# Side-chain swaps in a minibinder against a Poribacteria HBD domain protein

The target is the NrS-1 polymerase-like HBD domain-containing protein from a Poribacteria bacterium.

Target sequence: MKRKTKTTNFDDTKLLDIAMKDDKFSSLWFGGWESNSDSFNTDYPTQFVAELALCKKLAFYWGKDFDAIDRMFQRSGLYCGKWDEQKHKNRTIKQAIKDTEFTYQDGL

Starting binder, the initial reference: QISIVETPEFQEALRLLDELAREVARRGNGKLTPEESRTFRRIIREFAGNLEASDALVRPVKRLRRAQREAA

Here is the predicted structure of the unmutated complex.
């Protein structure tokens, strides 16, 4: 059972709708598409950098909740089999949580 | 009630994404035209905020990305 934030109680459906209005989130979610062209990953030189950026966005919207970030990442267009390696996902999610100072729900 | 992924509008979006992947593969330059990019962005804006639709969009979008990467 995941721990809820103390400010509000949102489910994945509501949070995804909120996050997809953030152009950076939607671009990362679908693999790093830029909004206006055929440019790909111009802000993200490697798959790992893009994965970390998406996990930071997930930490912002879903909170500093490892299981929520992992669950949502697996639904994204960046997910691949390498993510199933426990050491890889642990390092990436923990770094994203460490890099996240404030969450969306903190500002409600 | 009918789920968003069963609607004609969403089924048309899936067809358009498949068409985009085929056109990118056929042209071989890895690029979407400006019109194709607008179509892609419209589909994302319209449907990606719904969890069920987002799940259904991931595979078609990955296929499009693969077609773009494989174009020389």
């Amino acid at each position: 059972m995941k721990r809820k934030t103390k400010t509000t109680n949102f489910d994945d459906t509501k949070l995804l709708d909120i996050a997809m209005k953030d152009d950076k989130f939607s671009s990362l979610w679908f693999g790093g598409w830029e909004s206006n062209s055929d440019s790909f990953n111009t802000d993200y030189p490697t798959q790992f950098v893009a994965e970390l950026a998406l996990c930071k966005k997930l930490a912002f919207y879903w909170g500093k909740d490892f299981d929520a970030i992992d669950r949502m990442f697996q639904r994204s267009g960046l997910y691949c089999g390498k993510w199933d390696e426990q050491k890889h996902k642990n390092r990436t999610i923990k770094q994203a949580i460490k890099d996240t100072e404030f969450t969306y729900q903190d500002g409600l | 009630q009918i789920s968003i992924v069963e609607t004609p509008e969403f089924q048309e979006a899936l067809r358009l994404l498949d068409e985009l992947a085929r056109e990118v593969a056929r042209r071989g330059n890895g690029k979407l035209t400006p019109e194709e990019s607008r179509t892609f962005r419209r589909i994302i804006r319209e449907f990606a905020g719904n969890l069920e639709a987002s799940d259904a969009l991931v595979r078609p979008v990955k296929r499009l990305r693969r077609a773009q990467r494989e174009a020389a």

All structures and changes in binding reported here are computed predictions, not measurements.

## 1. Ala48 to Gly

Binder Ala48, in the loop between helices 2 and 3, rests against target Met20 and Phe30. With glycine there, the binder is expected to bind more tightly, and this candidate becomes the reference. Gly48 only grazes those residues and target Leu16, while binder Arg41 gains contact with target Phe40. Losing the methyl group may relieve crowding or let the loop turn more easily.

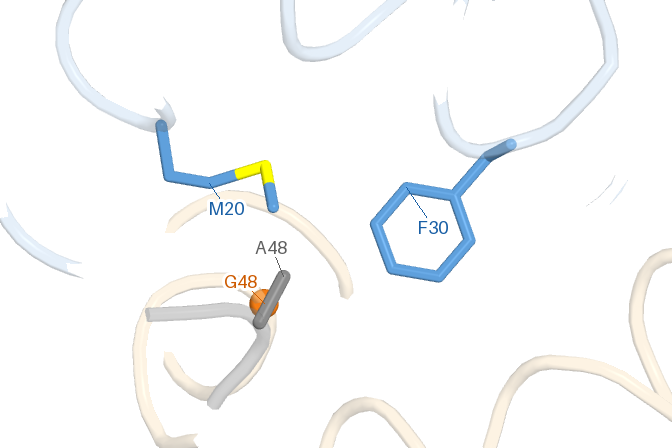
Ala48 to Gly near target Met20 and Phe30, with the old side chain gray, the new one orange and target residues blue. Dashes in these pictures mark polar contacts in a single prediction; some don't hold up in repeat predictions, and the text doesn't count them.

## 2. Asn50 to Ile and Leu51 to Gln

Binder Asn50, in the same loop, brushes target Leu16, while Leu51 in helix 3 lies against target Thr13, Leu16 and Arg75. Predicted binding drops sharply, and the reference stands. No reliable binding arrangement emerges. A polar amide may suit leucine's hydrophobic contacts poorly, but either swap could be responsible.

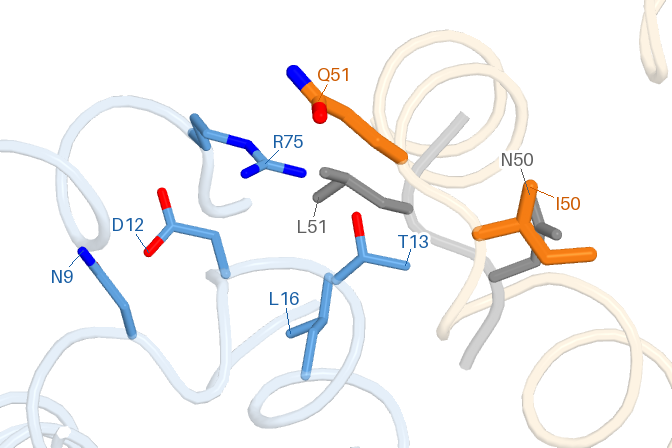
Asn50 to Ile and Leu51 to Gln, with target Thr13, Leu16 and Arg75.

## 3. Gly48 to Thr

Binder Gly48 lightly touches target Leu16, Met20 and Phe30. The candidate carrying threonine far underperforms the reference in predicted binding and cannot be placed on the target with confidence. Glycine stays. The order of glycine, alanine, then threonine suggests that this turn has little room for a side chain, especially a branched one.

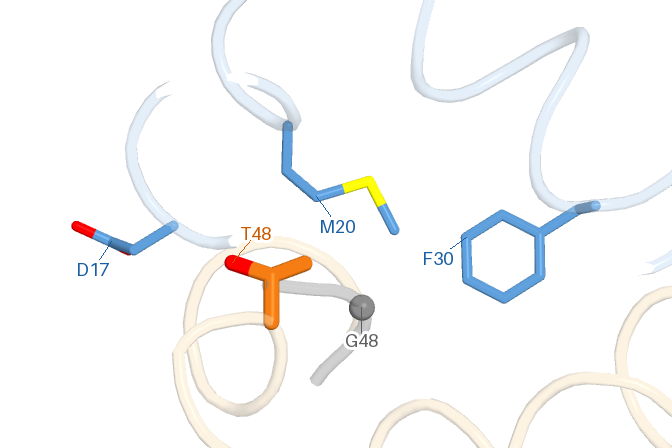
Gly48 to Thr, with target Asp17, Met20 and Phe30.

## 4. Gln68 to Asn

Binder Gln68, late in helix 3, skims target Ser37 and Ser39. Were the binder to take on asparagine, the predicted result would be essentially no change in binding, so the reference is kept. Asn68 skims target Asn36 and Ser37. Binder Arg65 gains contact with target Gly32 and Phe40, while binder Arg41 leaves that phenylalanine. Neither amide appears to contribute much.

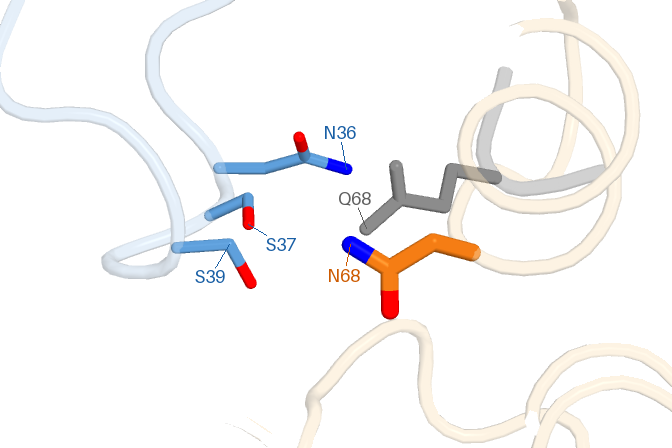
Gln68 to Asn, with target Asn36, Ser37 and Ser39.

## 5. Phe40 to Met and Leu57 to Tyr

The binder's Phe40, in helix 2, meets the target's Ser39 and Phe40; binder Leu57, in helix 3, meets target Phe30. After these swaps, the binder is predicted to bind far more loosely, and both are dropped. Its position on the target becomes uncertain. Methionine gives up an aromatic contact and tyrosine adds bulk and a hydroxyl, either of which could disturb hydrophobic packing.

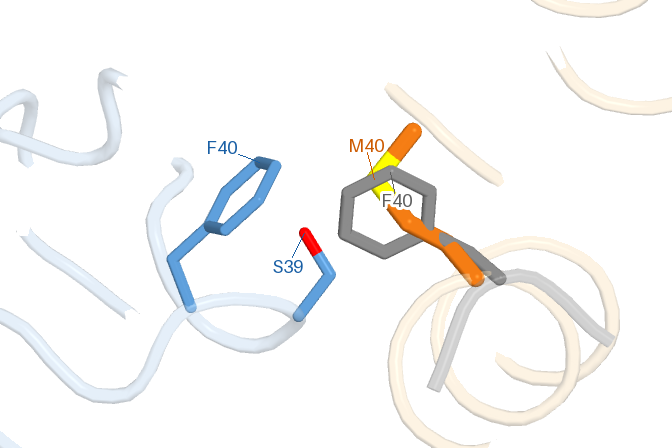
Binder Phe40 to Met, with target Ser39 and Phe40.

## 6. Asp55 to Ile and Val58 to Thr

In helix 3, binder Asp55 forms a salt bridge with target Arg75, and Val58 sits against target Ser76. If the binder is given both swaps, it is expected to bind much worse, so neither is retained. No dependable model of the complex results. Isoleucine cannot pair with arginine's charge, and threonine makes a nonpolar contact more polar; their effects are not separated.

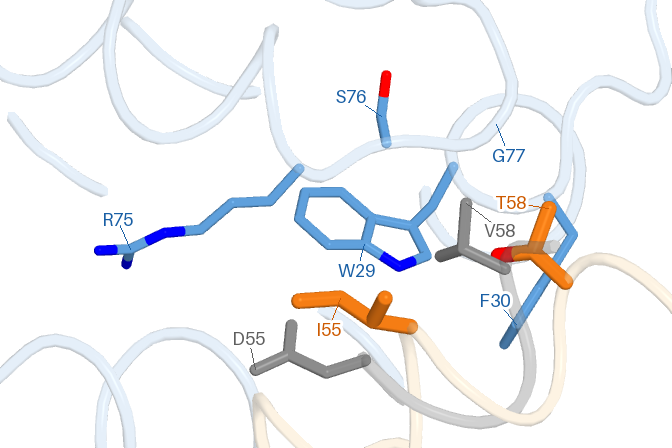
Asp55 to Ile and Val58 to Thr, with target Arg75, Ser76 and Gly77.

## 7. Lys31 to Arg and Gln68 to Met

Binder Lys31, in a loop, has no lasting target contact, and Gln68 skims target Ser37 and Ser39. With both swaps, the binder is expected to bind more tightly, making this the new reference. Arg31 remains unengaged, but Met68 settles against target Phe40, which binder Arg65 also gains and Arg41 loses. Methionine's flexible, nonpolar chain plausibly suits the aromatic ring, although this candidate alone cannot apportion the credit.

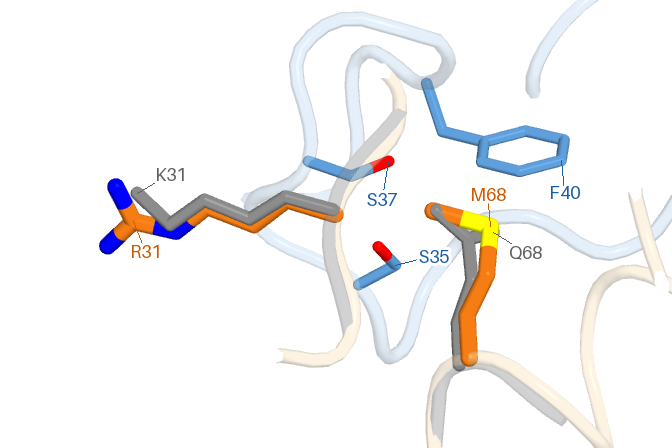
Lys31 to Arg and Gln68 to Met, with target Ser35, Ser37 and Phe40 and the old binder laid onto the new pose.

## 8. Arg69 to Pro

Binder Arg69, near the end of helix 3, makes no persistent target contact. Predicted binding goes down with proline, and arginine stays. Pro69 grazes target Asn36, and binder Arg65 loses a hydrogen bond to the backbone of target Phe30. Proline may distort the helix beside Met68, and losing the positive charge may also matter.

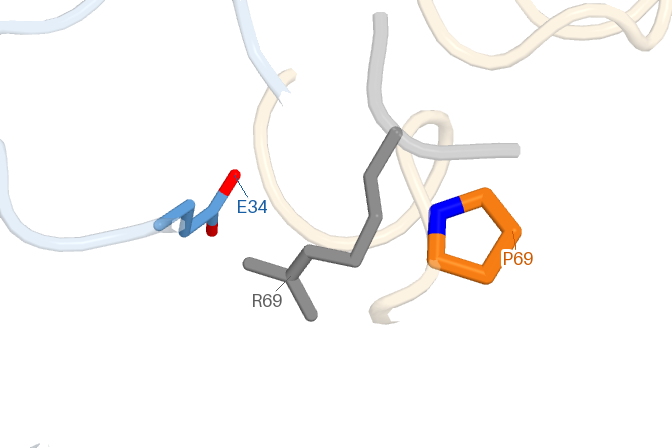
Arg69 to Pro, with target Glu34.

## 9. Val61 to Met

Binder Val61, in helix 3, touches both Phe30 and Phe40 of the target. The methionine candidate roughly matches the reference in predicted binding and is not adopted. Met61 keeps only the Phe30 contact, and binder Arg65 again loses its bond to that residue's backbone. A flexible hydrophobic chain seems tolerated here, and that hydrogen bond appears dispensable.

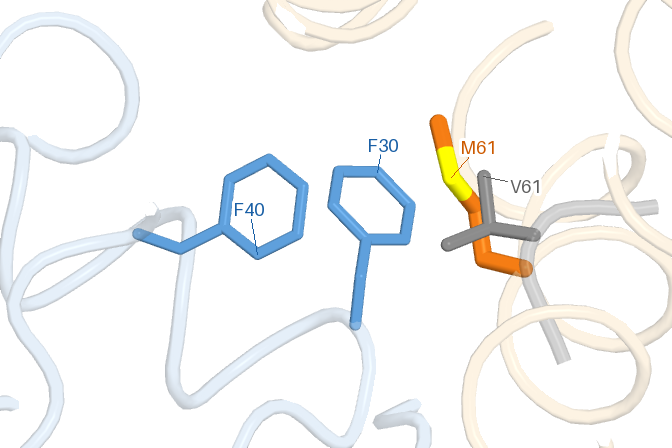
Val61 to Met, with target Phe30 and Phe40.

## 10. Leu57 to Met and Arg69 to Asn

Binder Leu57 lies against target Phe30, while Arg69 has no steady partner. Taking on both swaps would bring a predicted loss of binding, so the reference stands. Met57 still meets Phe30, Asn69 finds no partner, and binder Arg65's bond to the Phe30 backbone disappears. As in candidate 8, a positive charge near target Glu34 is removed, though a poorer fit at position 57 is also possible.

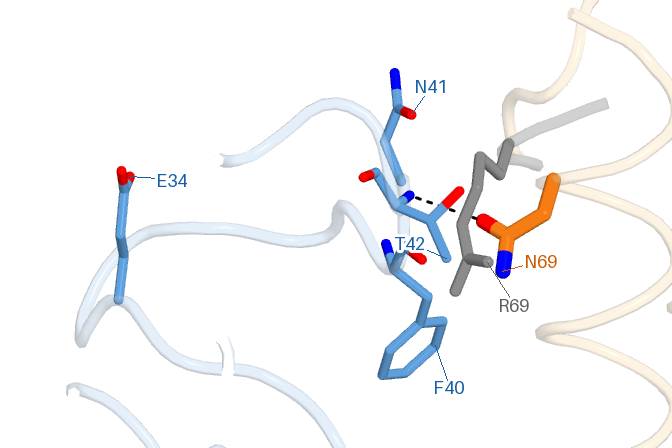
Arg69 to Asn, with target Glu34, Phe40, Asn41 and Thr42.

## 11. Ile44 to Leu and Lys62 to Val

Binder Ile44, in helix 2, contacts target Met20 and Phe30; Lys62, in helix 3, contacts target Gly77. After these swaps, the binder is predicted to bind more loosely, and both are discarded. Leu44 reaches only Phe30, while Val62 retains Gly77. The altered branching at 44 may fit less well, or valine's lower preference for helices may be costly.

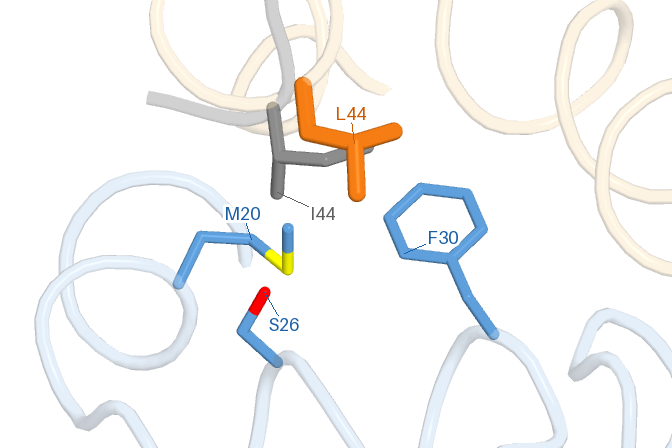
Ile44 to Leu, with target Met20, Ser26 and Phe30.

## 12. Asn50 to Phe

Binder Asn50 makes only glancing contact with target Leu16. Given phenylalanine, the binder is predicted to bind much worse, and asparagine is kept. Phe50 still just brushes Leu16, but the binder shifts on the target. Asparagine often stabilizes turns and helix starts, a role that neither phenylalanine nor the earlier isoleucine would fill well.

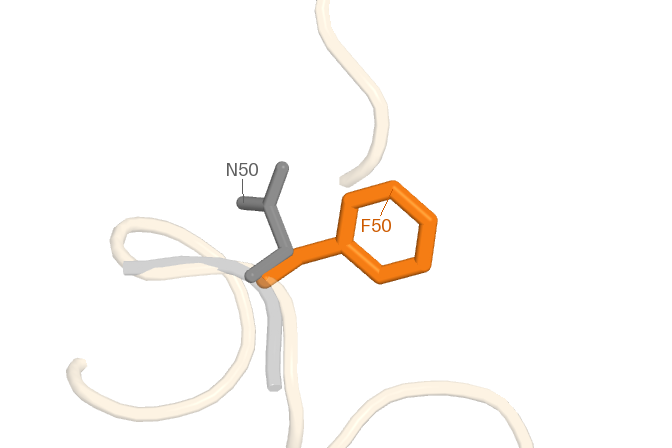
Asn50 to Phe, with no target residue close enough to be drawn.

## 13. Arg59 to Pro

Binder Arg59, in helix 3, has no stable contact with the target. With proline, the binder is expected to bind more tightly, and the swap enters the reference. Pro59 is also unengaged, but neighboring Val58 gains contact with target Gly77. The effect is presumably indirect, perhaps a bend in the helix that seats Val58 more closely.

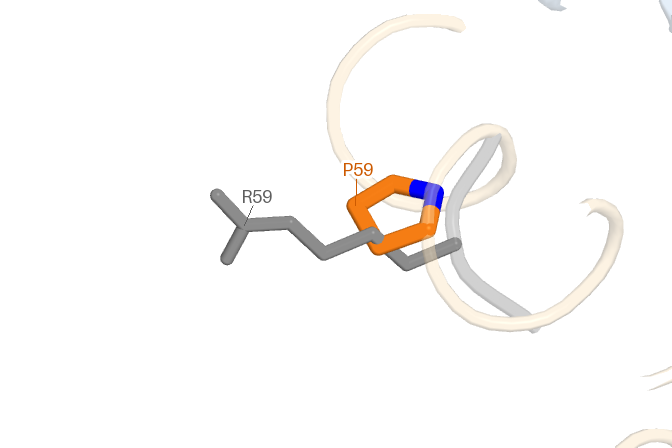
Arg59 to Pro, with no target residue near enough to appear.

## 14. Arg31 to Tyr and Asp55 to Trp

Binder Arg31 grazes target Asn36, and Asp55 pairs with target Arg75. Predicted binding falls steeply, leaving the reference unchanged. The complex no longer takes a trustworthy shape. As in candidate 6, the salt bridge is removed, which suggests that it matters, though Asp55 is never swapped alone.

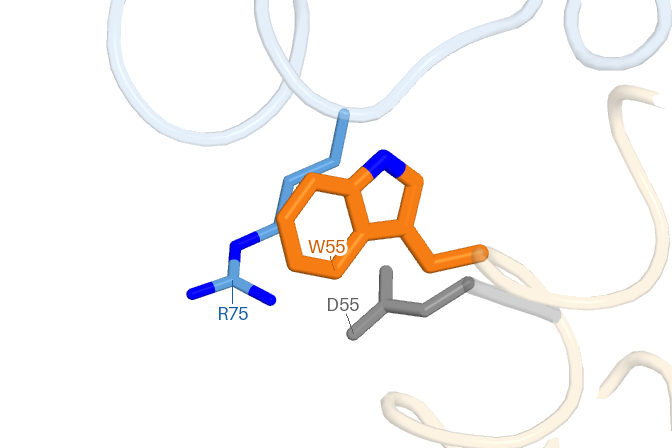
Asp55 to Trp, with target Arg75.

## 15. Glu46 to Arg and Leu51 to Ser

Binder Glu46, in helix 2, has no steady target contact, whereas Leu51 meets target Thr13, Leu16 and Arg75. This candidate falls far short of the reference in predicted binding and is set aside. Arg46 stays unengaged. Ser51 keeps Thr13 and hydrogen-bonds to Arg75 but loses Leu16, and binder Val58 leaves target Gly77. The new bond probably cannot replace leucine's hydrophobic bulk, although the charge reversal at 46 may contribute.

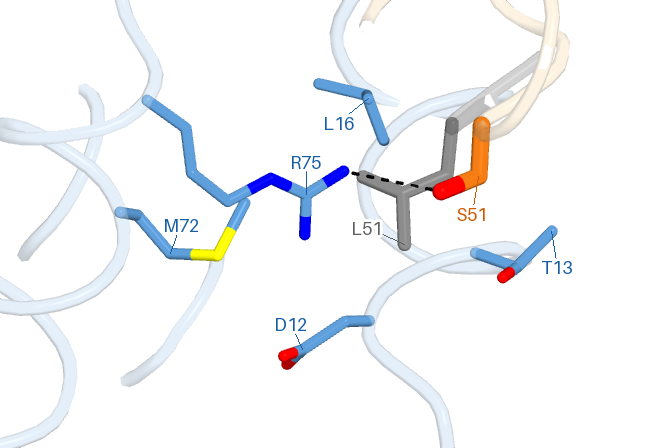
Leu51 to Ser, with target Thr13, Leu16 and Arg75.

## 16. Ile44 to Phe and Val61 to Ile

Binder Ile44 touches target Phe30, and Val61 touches target Phe30 and Phe40. Were the binder to take on both swaps, a large loss of binding would be expected, so neither is kept. Both new residues meet Phe30, but binder positions 61 and 65 lose target Phe40. Since methionine is tolerated at 61, the ring at 44 may be causing crowding, though isoleucine's stiffer branching could too.

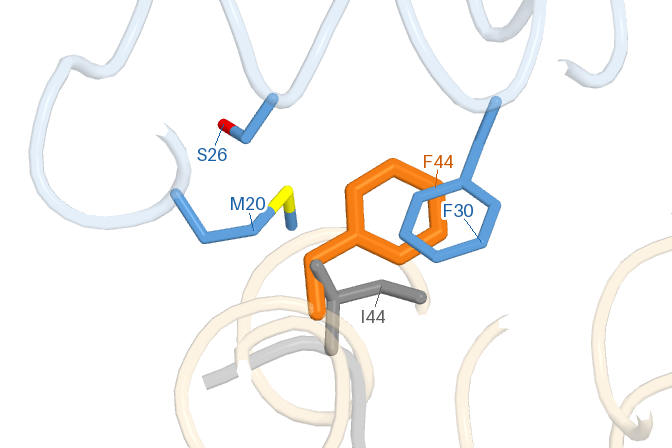
Ile44 to Phe, with target Met20, Ser26 and Phe30.

## 17. Arg31 to Lys

Binder Arg31 lightly touches target Asn36. After the return to lysine, the binder is predicted to bind much as before, and the reference keeps arginine. Lys31 brushes target Asp38 instead. The two basic residues appear interchangeable, which points to Met68 as the source of the gain in candidate 7.

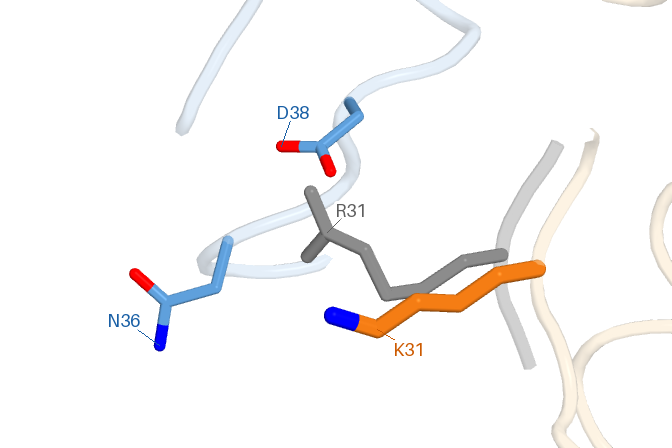
Arg31 to Lys, with target Asn36 and Asp38.

## 18. Arg41 to Lys

Binder Arg41, in helix 2, rests against target Ser39. If given lysine, the binder is expected to bind about as well, so the reference stands. Lys41 lies against target Asp38 and hydrogen-bonds to its backbone, apparently trading one contact for another of similar value.

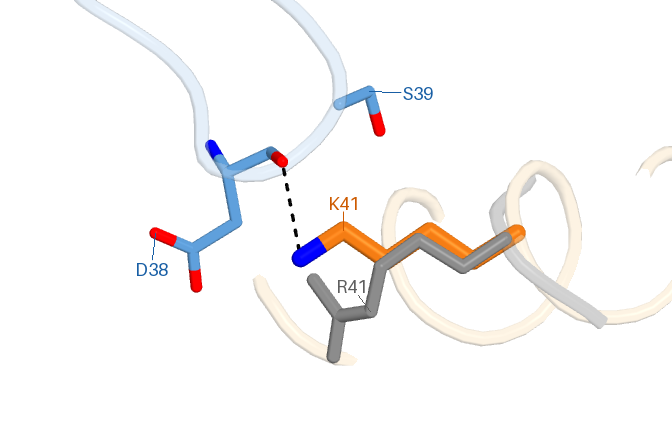
Arg41 to Lys, with target Asp38 and Ser39.

## The best design and what the target favors

The best design is candidate 13, carrying Lys31 to Arg, Ala48 to Gly, Arg59 to Pro and Gln68 to Met. It is predicted to bind far better than the starting binder, with a confidently modelled interface.

Final sequence: QISIVETPEFQEALRLLDELAREVARRGNGRLTPEESRTFRRIIREFGGNLEASDALVPPVKRLRRAMREAA

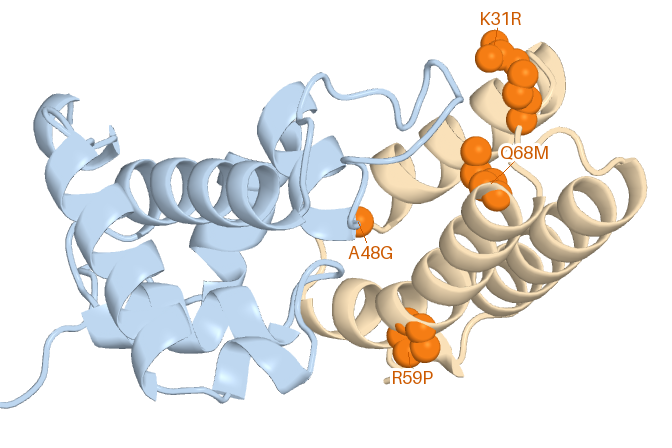
The final complex, with the target pale blue, the binder pale orange and side chains that differ from the start as orange spheres.

The predictions favor hydrophobic cover for two target phenylalanines. Target Phe30 takes medium-sized aliphatic chains at binder Ile44, Leu57, Val58 and Val61. Target Phe40 takes binder Phe40, Val61, Leu64, Arg65 and Met68, with methionine preferred to an amide at 68. Binder Leu51 supplies nonpolar bulk against target Thr13, Leu16 and Arg75.

Polar contacts complete the final model. Binder Asp55 and Arg69 form salt bridges with target Arg75 and Glu34, respectively. Binder Ser54 hydrogen-bonds to target Trp29, while binder Gly49, Lys62 and Arg65 bond to the backbones of target Asp17, Tyr79 and Gly31.

Binder shape also appears to count: the predictions favor Gly48, Asn50 and Pro59, while accepting either arginine or lysine at 31 and 41. Single swaps argue against threonine at 48, phenylalanine at 50 and proline at 69. Paired swaps, less conclusively, argue against polar residues at 51, losing the acid at 55, and aromatic rings at 44 or 57.